Editing an antibody against Tubulin-specific chaperone A

The helical site on Tubulin-specific chaperone A from Dimargaritaceae poses a problem of mixed chemistry. Arginines and lysines share the surface with acidic, polar and hydrophobic residues, so a binder must pair charges and cover nonpolar patches without leaving polar groups buried and unpartnered. Every structure and every effect on binding described here comes from computation, not experiment.

The target sequence is: MSLRDLTIKTNTLKRVLNDEQYYLKEAASQRTHIDKLRADGADEYVIRKQVEVLDETLNMLPDSKKRIAKAVEDLKTLMDTHPTTFKGSQELKKAQDVLGSINYDA

The starting antibody Fv is: VH: EVQLVESGAEVKKPGSSVKVSCKASGGTKSDHPVTWVRQAPGQGLEWVGGFNPIYGRLNYAQKFQGRVTITADESTSTAYMELTSLTSEDTAVYYCARDQDFDDYGLGPWGQGTLVTVSS VL: DIQLTQSPSSLSASVGDRVTITCQASQDVIGFLNWYQQKPGKAPNLLIYDAVILETGVPSRFRGSGSGTDFTFTISSLQPEDIATYYCQQDGYYTYTFGQGTRLEIK

A model of the two together, with the target as the first chain:
Amino acid sequence: MSLRDLTIKTNTLKRVLNDEQYYLKEAASQRTHIDKLRADGADEYVIRKQVEVLDETLNMLPDSKKRIAKAVEDLKTLMDTHPTTFKGSQELKKAQDVLGSINYDA
Amino acid sequence: EVQLVESGAEVKKPGSSVKVSCKASGGTKSDHPVTWVRQAPGQGLEWVGGFNPIYGRLNYAQKFQGRVTITADESTSTAYMELTSLTSEDTAVYYCARDQDFDDYGLGPWGQGTLVTVSS
Amino acid sequence: DIQLTQSPSSLSASVGDRVTITCQASQDVIGFLNWYQQKPGKAPNLLIYDAVILETGVPSRFRGSGSGTDFTFTISSLQPEDIATYYCQQDGYYTYTFGQGTRLEIK
């Protein structure tokens, strides 16, 4: 129950959000590569292997979403159970900023 | 407690290759990948490459592309870094370090370092 | 690869002084910057990860701050055992980069 704990949970959330963005960017890149292989008339076996790579990347997303949800829950629980402990701190401001940055309007 | 033990010091001639090993032992059996960092005498730390478990990909610093190969043998908990076409500029201590994880960021623990000396 | 530039490259300070080292990244690394201490003949030792989090067992006189491209490492009251070279390192992408190092000496 310290500013250290608040900082750790805030940074955990930042990390799992970044990890999800990495998987999304990787999937987009793999999709583009597959599209190019198809346009170039590449062998069906080569294309199938690249689709398998894409599928592996996409299979990381459900777990990534669960980890984000848990990180959000853990951070909010710490803040909710200590409503005045962190008041006025930069650590609380950063936690609120990261929570506020989560949205679906991509 | 996981410990990383590297292979012994090596003296190599220019144009040859070196393969450094890094064995994980102790504590809970670790199949966690390592990363490789080198340090030339009197110089700073320089990342060579490694398999980053977060991104699931083997990556090399641009400087070493084409000359370095990193592999692992899970059955022996041993990782290897092979550097080819050696020059005197490759003289350095080569460290392995436990790579970051989803819940454990930063590099460590580190091996003791393997001195590779490249001279005629 | 992302470039990390530390400032200064070396410094001398007295016991009890506040010491500040900066690290500037060529691209946004968010907060994924670590700080290491290395004493001669030894492997580096992690002090701070994610810009601001002290590793377990690291004295509280060490602090980190910053985000994005500009990061700061501070020793609030320099001790004799803090003689070392300090490195920043980014780990937010699939390649890692170290700063060139800052050599810290007493007096």

Numbering runs sequentially along each chain, without an antibody numbering scheme. Each candidate is built from, and compared with, the best design so far, called the incumbent.

1. The first candidate carries light-chain I53->N/L54->E/Y94->M. In the starting design, I53 packs against target T7 and I8, the L54 backbone hydrogen-bonds to target R4, and Y94 rests on target Y22. Predicted binding is reduced. No reliable pose emerges, though lost nonpolar and aromatic packing is a plausible cause.

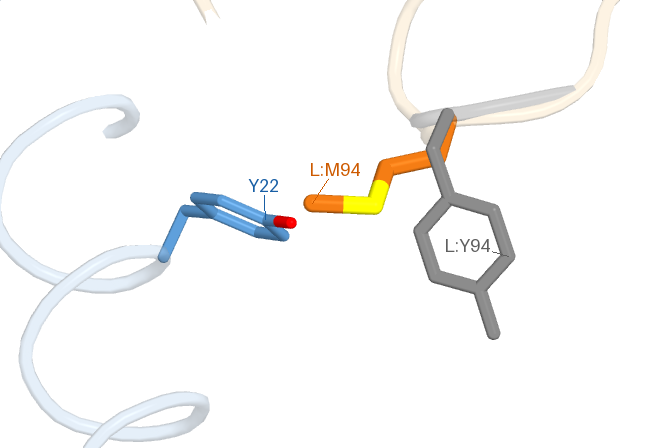
Light-chain Y94->M is overlaid on the earlier pose near target Y22, with the old side chain gray, the new one orange and target residues blue. Throughout, dashed lines are the polar contacts of just the one model drawn; the text counts only contacts that most of the models share.

2. Heavy-chain F102->E joins light-chain F32->Q/Y94->I. These aromatic residues contact, respectively, target R67, the K14/R15/N18 cluster, and Y22. The combination is expected to hurt. The model cannot place it with confidence; removing so much flat packing surface at once may be responsible.

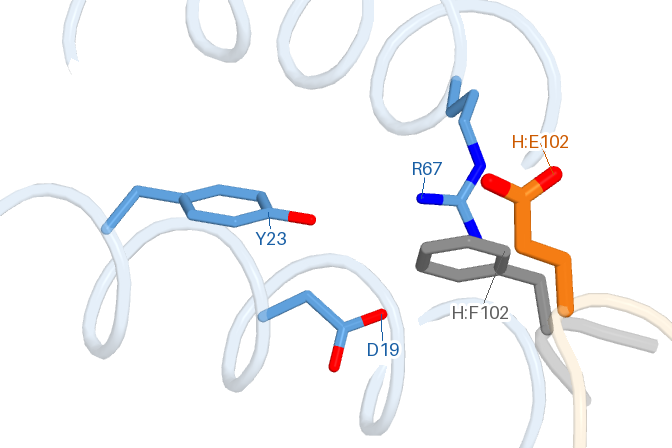
Heavy-chain F102->E is overlaid on the earlier pose near target D19, Y23 and R67.

3. Heavy-chain R57->N replaces the salt-bridge partner of target E26, while light-chain I53->E replaces the residue lying on target T7 and I8. This candidate is less likely to bind, by the model. Its pose is uncertain, but a carboxylate would seem poorly suited to that largely nonpolar patch.

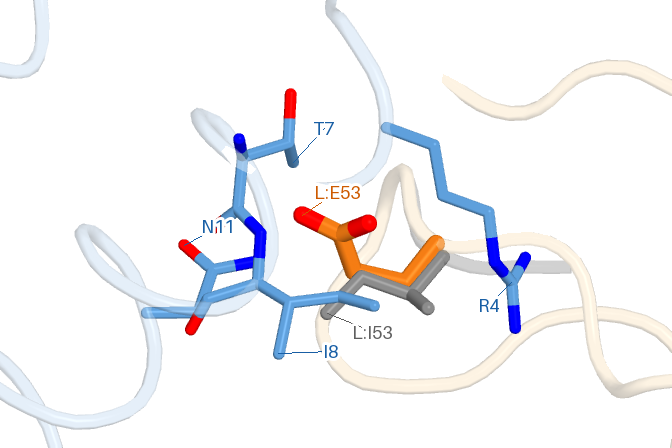
Light-chain I53->E is overlaid on the earlier pose beside target R4, T7, I8 and N11.

4. Heavy-chain Y105->E alters a residue packed against target R15, and light-chain G92->H one whose backbone hydrogen-bonds to target N18. The pair is predicted to diminish binding. With no dependable pose, the lost ring and crowding by histidine are both only possible explanations.

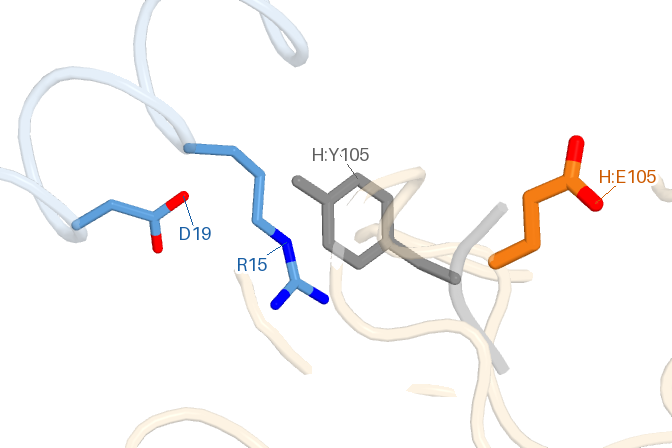
Heavy-chain Y105->E is overlaid on the earlier pose near target R15 and D19.

5. Light-chain I30->N/G92->S changes residues that meet target N18, through packing and a backbone hydrogen bond respectively. Predicted binding is improved, and both edits enter the incumbent. Light-chain N30 makes a backbone hydrogen bond to target K14, S92 preserves the N18 bond, and heavy-chain Y55 gains a hydrogen bond to target D19. Small polar side chains may suit this polar stretch of helix.

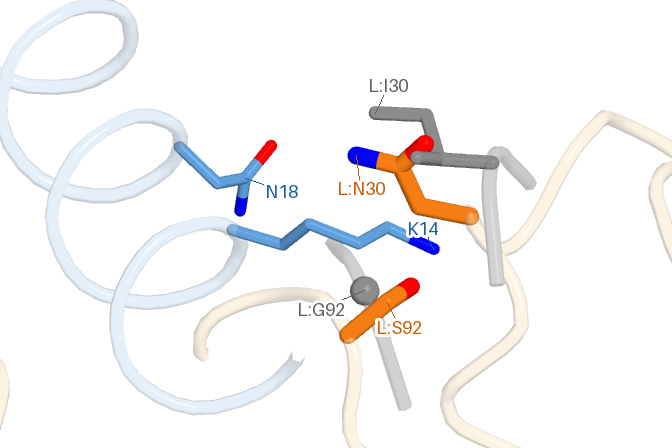
Light-chain I30->N/G92->S is shown with target K14 and N18.

6. Heavy-chain F102->E/D103->E accompanies light-chain V52->E. Beforehand, F102 lies against target R67, D103 has no persistent contact, and V52 grazes target T7. Predicted binding is essentially unchanged, so the incumbent stays. Light-chain E52 forms a salt bridge with target K94, while heavy-chain E102 still meets R67 but approaches the like-charged target D63. That repulsion, with the loss of the recently gained K14 and D19 bonds, may cancel the benefit.

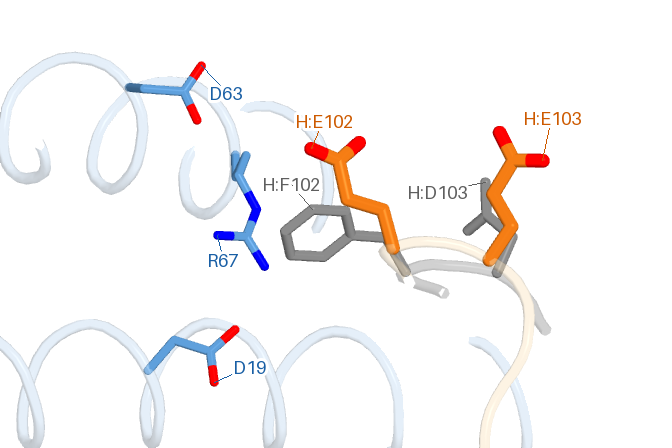
Heavy-chain F102->E/D103->E is shown with target D19, D63 and R67.

7. Heavy-chain R57->S, at the salt bridge to target E26, is paired with light-chain S92->R, at the backbone bond to target N18. The model finds binding about as likely as before, and neither edit is kept. Heavy-chain S57 only brushes target Y22, light-chain R92 hydrogen-bonds to N18, and the K14 and D19 bonds again disappear. The E26 bridge thus seems dispensable here, unless the other edit compensates.

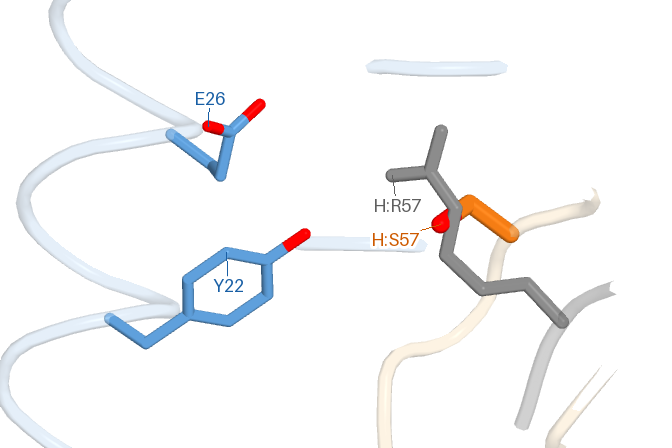
Heavy-chain R57->S is shown with target Y22 and E26.

8. Heavy-chain S30->R/G106->A changes positions with no lasting target contact, and light-chain I53->L reshapes the side chain on target T7 and I8. The set is expected to help and is carried forward. Light-chain L53 extends its packing to target R4, perhaps because leucine branches farther from the backbone. The heavy-chain edits still make no steady contact, but that chain's interface shifts: Y55 meets target M60, D103 reaches target T12, and Y105 replaces Y55 in bonding to target D19. Heavy-chain Q100 loses its bond to target R15, and F102 its packing on R67. No single edit can be credited.

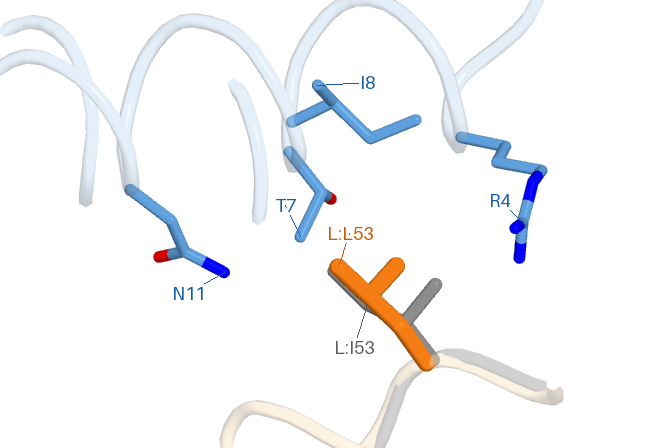
Light-chain I53->L is shown with target R4, T7, I8 and N11.

9. Heavy-chain D103->E lengthens a residue that hydrogen-bonds to target T12 and packs against T12 and R15. Light-chain Y93->G removes a ring that only skims target N18 and Y22. These edits are predicted to boost binding and pass into the incumbent. Heavy-chain E103 keeps just the T12 packing, and light-chain G93 remains marginal. Heavy-chain I54 gains target D19 as Y55 leaves target M60. The contacts do not readily explain the gain.

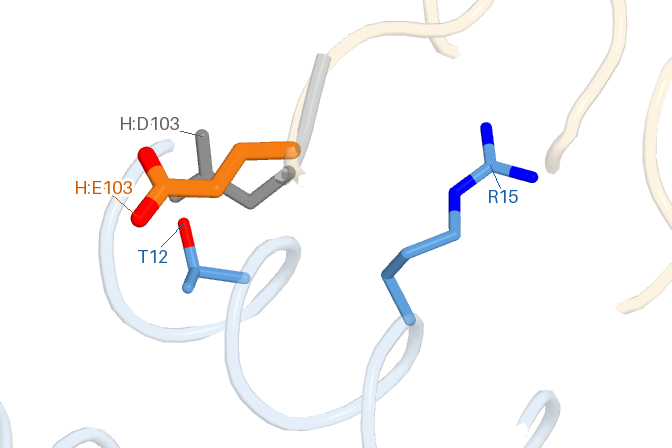
Heavy-chain D103->E is shown with target T12 and R15.

10. The next edits are heavy-chain R57->Q/Y105->I. By now R57 forms a salt bridge with target E56 and a hydrogen bond with target T57, while Y105 covers target R15 and hydrogen-bonds to target D19. Predicted binding is sharply reduced, and no trustworthy pose results. Glutamine lacks the charge and isoleucine the ring and hydroxyl, so either loss could contribute.

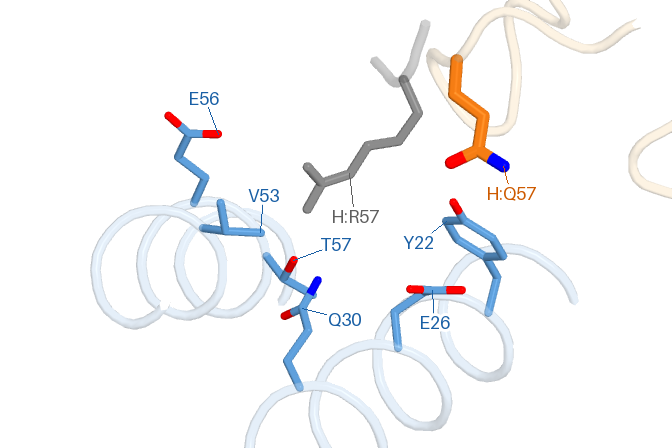
Heavy-chain R57->Q is shown with target Y22, E26, Q30, V53, E56 and T57.

11. In heavy-chain F102->E/E103->N, the outgoing phenylalanine is only just in contact with target R67, and the outgoing glutamate packs against target T12. The edits are expected to make little difference and are not retained. Heavy-chain E102 makes a backbone hydrogen bond to R67, and N103 bonds to R67 while staying on T12. Such exposed hydrogen bonds may merely replace bonds to water.

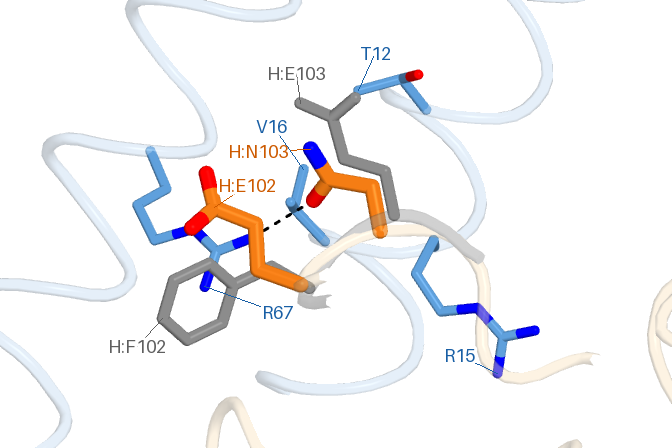
Heavy-chain F102->E/E103->N is shown with target T12, R15, V16 and R67.

12. Heavy-chain Y105->E, at the contact with target R15 and D19, comes with light-chain G31->M, at a glancing contact with target K14. By the model, this candidate is much less likely to bind. Heavy-chain E105 forms a salt bridge with R15 but gives up D19. Light-chain M31 packs against target N11 and K14, while neighbouring N30 loses its K14 bond. A carboxylate may suit R15 yet be unwelcome near D19, and methionine may disturb its loop.

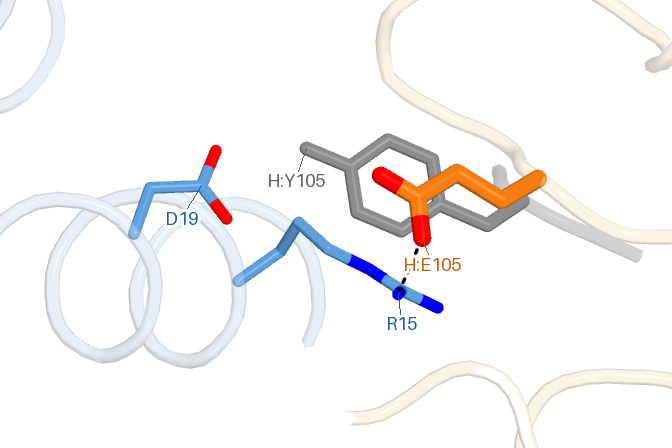
Heavy-chain Y105->E is shown with target R15 and D19.

13. Heavy-chain R57->P is combined with light-chain D50->N/L54->F. The old residues engage, in order, target E56 and T57, target R15 through a salt bridge, and target R4 through a backbone bond. The edits are expected to hurt greatly. No pose is convincing, but neutralizing charged partners on both chains, and constraining a loop with proline, could explain the drop.

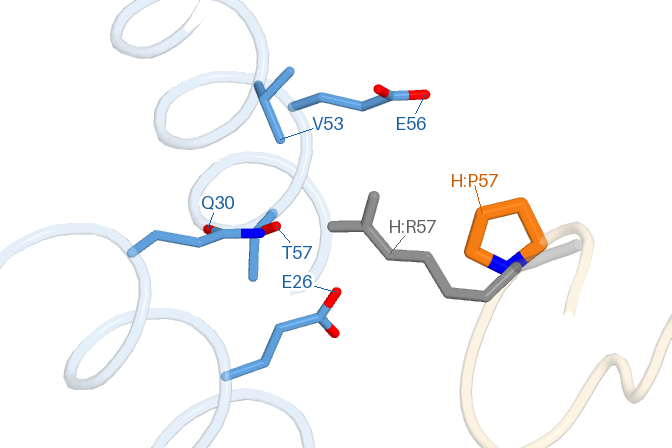
Heavy-chain R57->P is overlaid on the earlier pose near target E26, E56 and T57.

14. Light-chain F32->P/L53->F/Y94->E replaces the residues packed against target K14/R15/N18, R4/T7/I8 and Y22, respectively. Predicted binding falls steeply. The model settles on no clear pose; the loss of the original rings, or excess bulk at light-chain position 53, may be the cause.

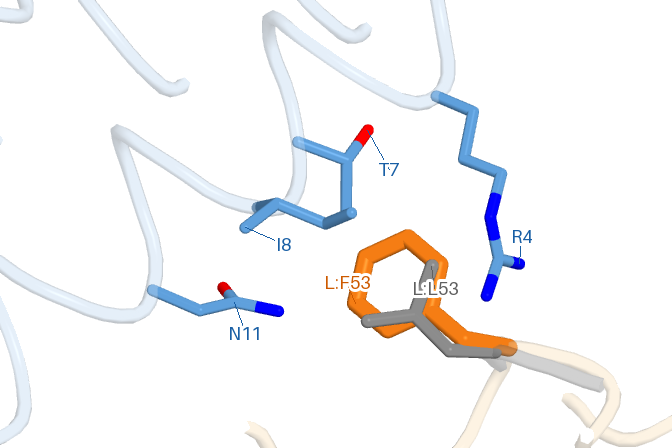
Light-chain L53->F is overlaid on the earlier pose beside target R4, T7, I8 and N11.

15. Heavy-chain F102->L/Y105->W changes the faint contact with target R67 and the tyrosine spanning target R15 and D19. The pair is predicted to diminish binding severely. Heavy-chain L102 only grazes target T12 and V16, and W105 packs against T12 and R15 without the D19 bond. Heavy-chain R57 also loses its bridge to target E56. A larger ring apparently need not replace tyrosine's hydroxyl, although the leucine may share responsibility.

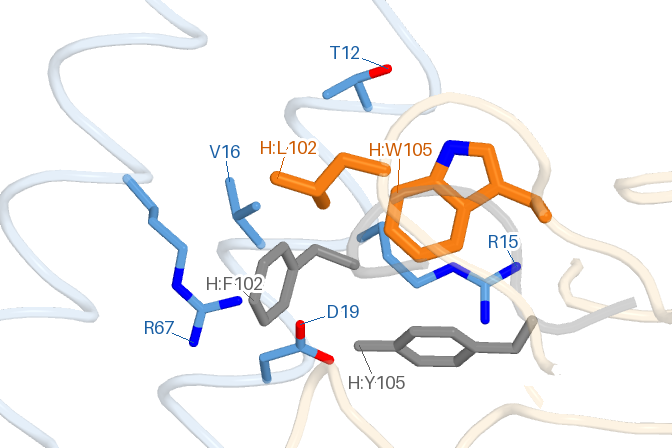
Heavy-chain F102->L/Y105->W is shown with target T12, R15, V16, D19 and R67.

16. Heavy-chain R57->H, at the contact with target E56 and T57, accompanies light-chain N30->Y/D91->Q. N30 makes the backbone bond to target K14, and D91 holds target R15 by a salt bridge and a backbone bond. The candidate is far less likely to bind, by the model. Its placement is unresolved, but glutamine and a mostly neutral histidine would be poor substitutes in salt bridges.

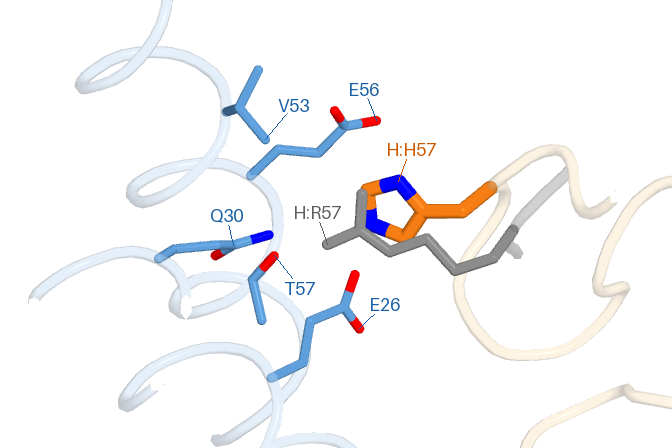
Heavy-chain R57->H is overlaid on the earlier pose near target E26, E56 and T57.

17. Heavy-chain F102->E joins light-chain V52->E/T95->P. F102 and V52 make only slight contact with target R67 and T7, respectively, and T95 has no steady partner. Predicted binding is improved, and the edits are kept. Heavy-chain E102 forms a salt bridge with R67, and light-chain E52 with target K94. Heavy-chain N52 bonds to target D19, I54 shifts to target V16 and R67, and R57 releases target E56. Charge pairing plausibly helps, but both glutamates appeared in candidate 6 without net gain. The intervening edits, or light-chain P95 acting indirectly on its loop, may therefore matter.

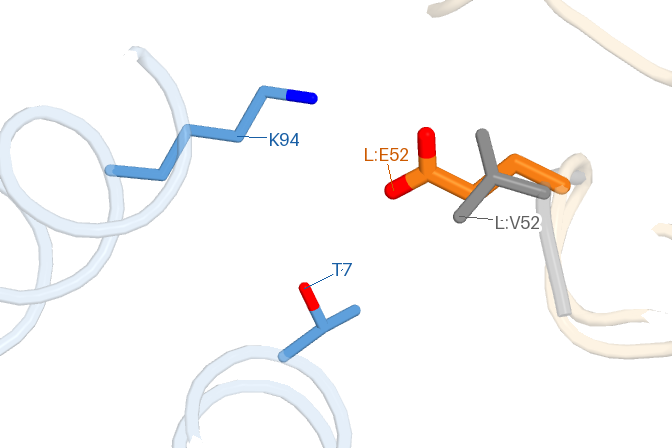
Light-chain V52->E is shown with target T7 and K94.

Candidate 17 is the best design overall, with a confidently modelled interface and predicted binding greatly improved over the start. It carries heavy-chain S30->R/F102->E/D103->E/G106->A and light-chain I30->N/V52->E/I53->L/G92->S/Y93->G/T95->P.

Its sequence is: VH: EVQLVESGAEVKKPGSSVKVSCKASGGTKRDHPVTWVRQAPGQGLEWVGGFNPIYGRLNYAQKFQGRVTITADESTSTAYMELTSLTSEDTAVYYCARDQDEEDYALGPWGQGTLVTVSS VL: DIQLTQSPSSLSASVGDRVTITCQASQDVNGFLNWYQQKPGKAPNLLIYDAELLETGVPSRFRGSGSGTDFTFTISSLQPEDIATYYCQQDSGYPYTFGQGTRLEIK

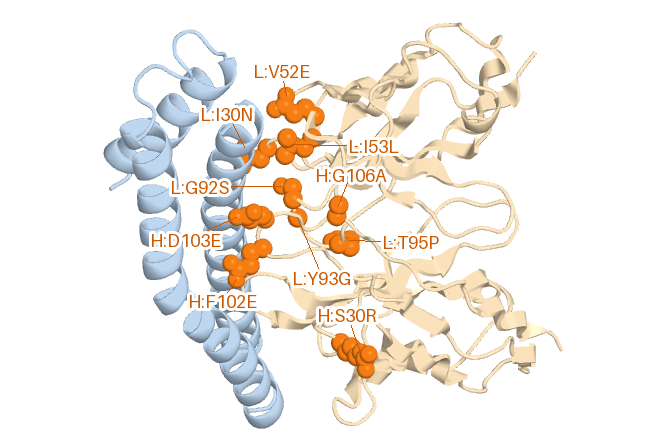
The final complex shows the target in pale blue, the binder in pale orange and side chains that differ from the start as orange spheres.

For this target, the predictions favor surrounding R15 with acids at light-chain 50 and 91 and aromatic rings at light-chain 32 and heavy-chain 105. Tyrosine suits the latter position, probably because it also bonds to target D19. Glutamates at heavy-chain 102 and light-chain 52 can pair with target R67 and K94, though their benefit depends on context. Heavy-chain R57 finally engages target E26 and T57 and, with Y55, covers target Y23 and M60. On the light chain, the model prefers a mid-sized aliphatic residue at 53 against target R4 and T7, small polar residues at 30 and 92 beside target K14 and N18, and tyrosine at 94 against target Y22.

Since edits always come in groups, these preferences remain inferences. The predictions argue against replacing heavy-chain Y105, removing the light-chain rings at 32 and 94, putting polar or bulky residues at light-chain 53, or neutralizing the acids that hold target R15. A new salt bridge is no guarantee of better predicted binding, particularly when it costs established contacts or brings an acid near target D19 or D63.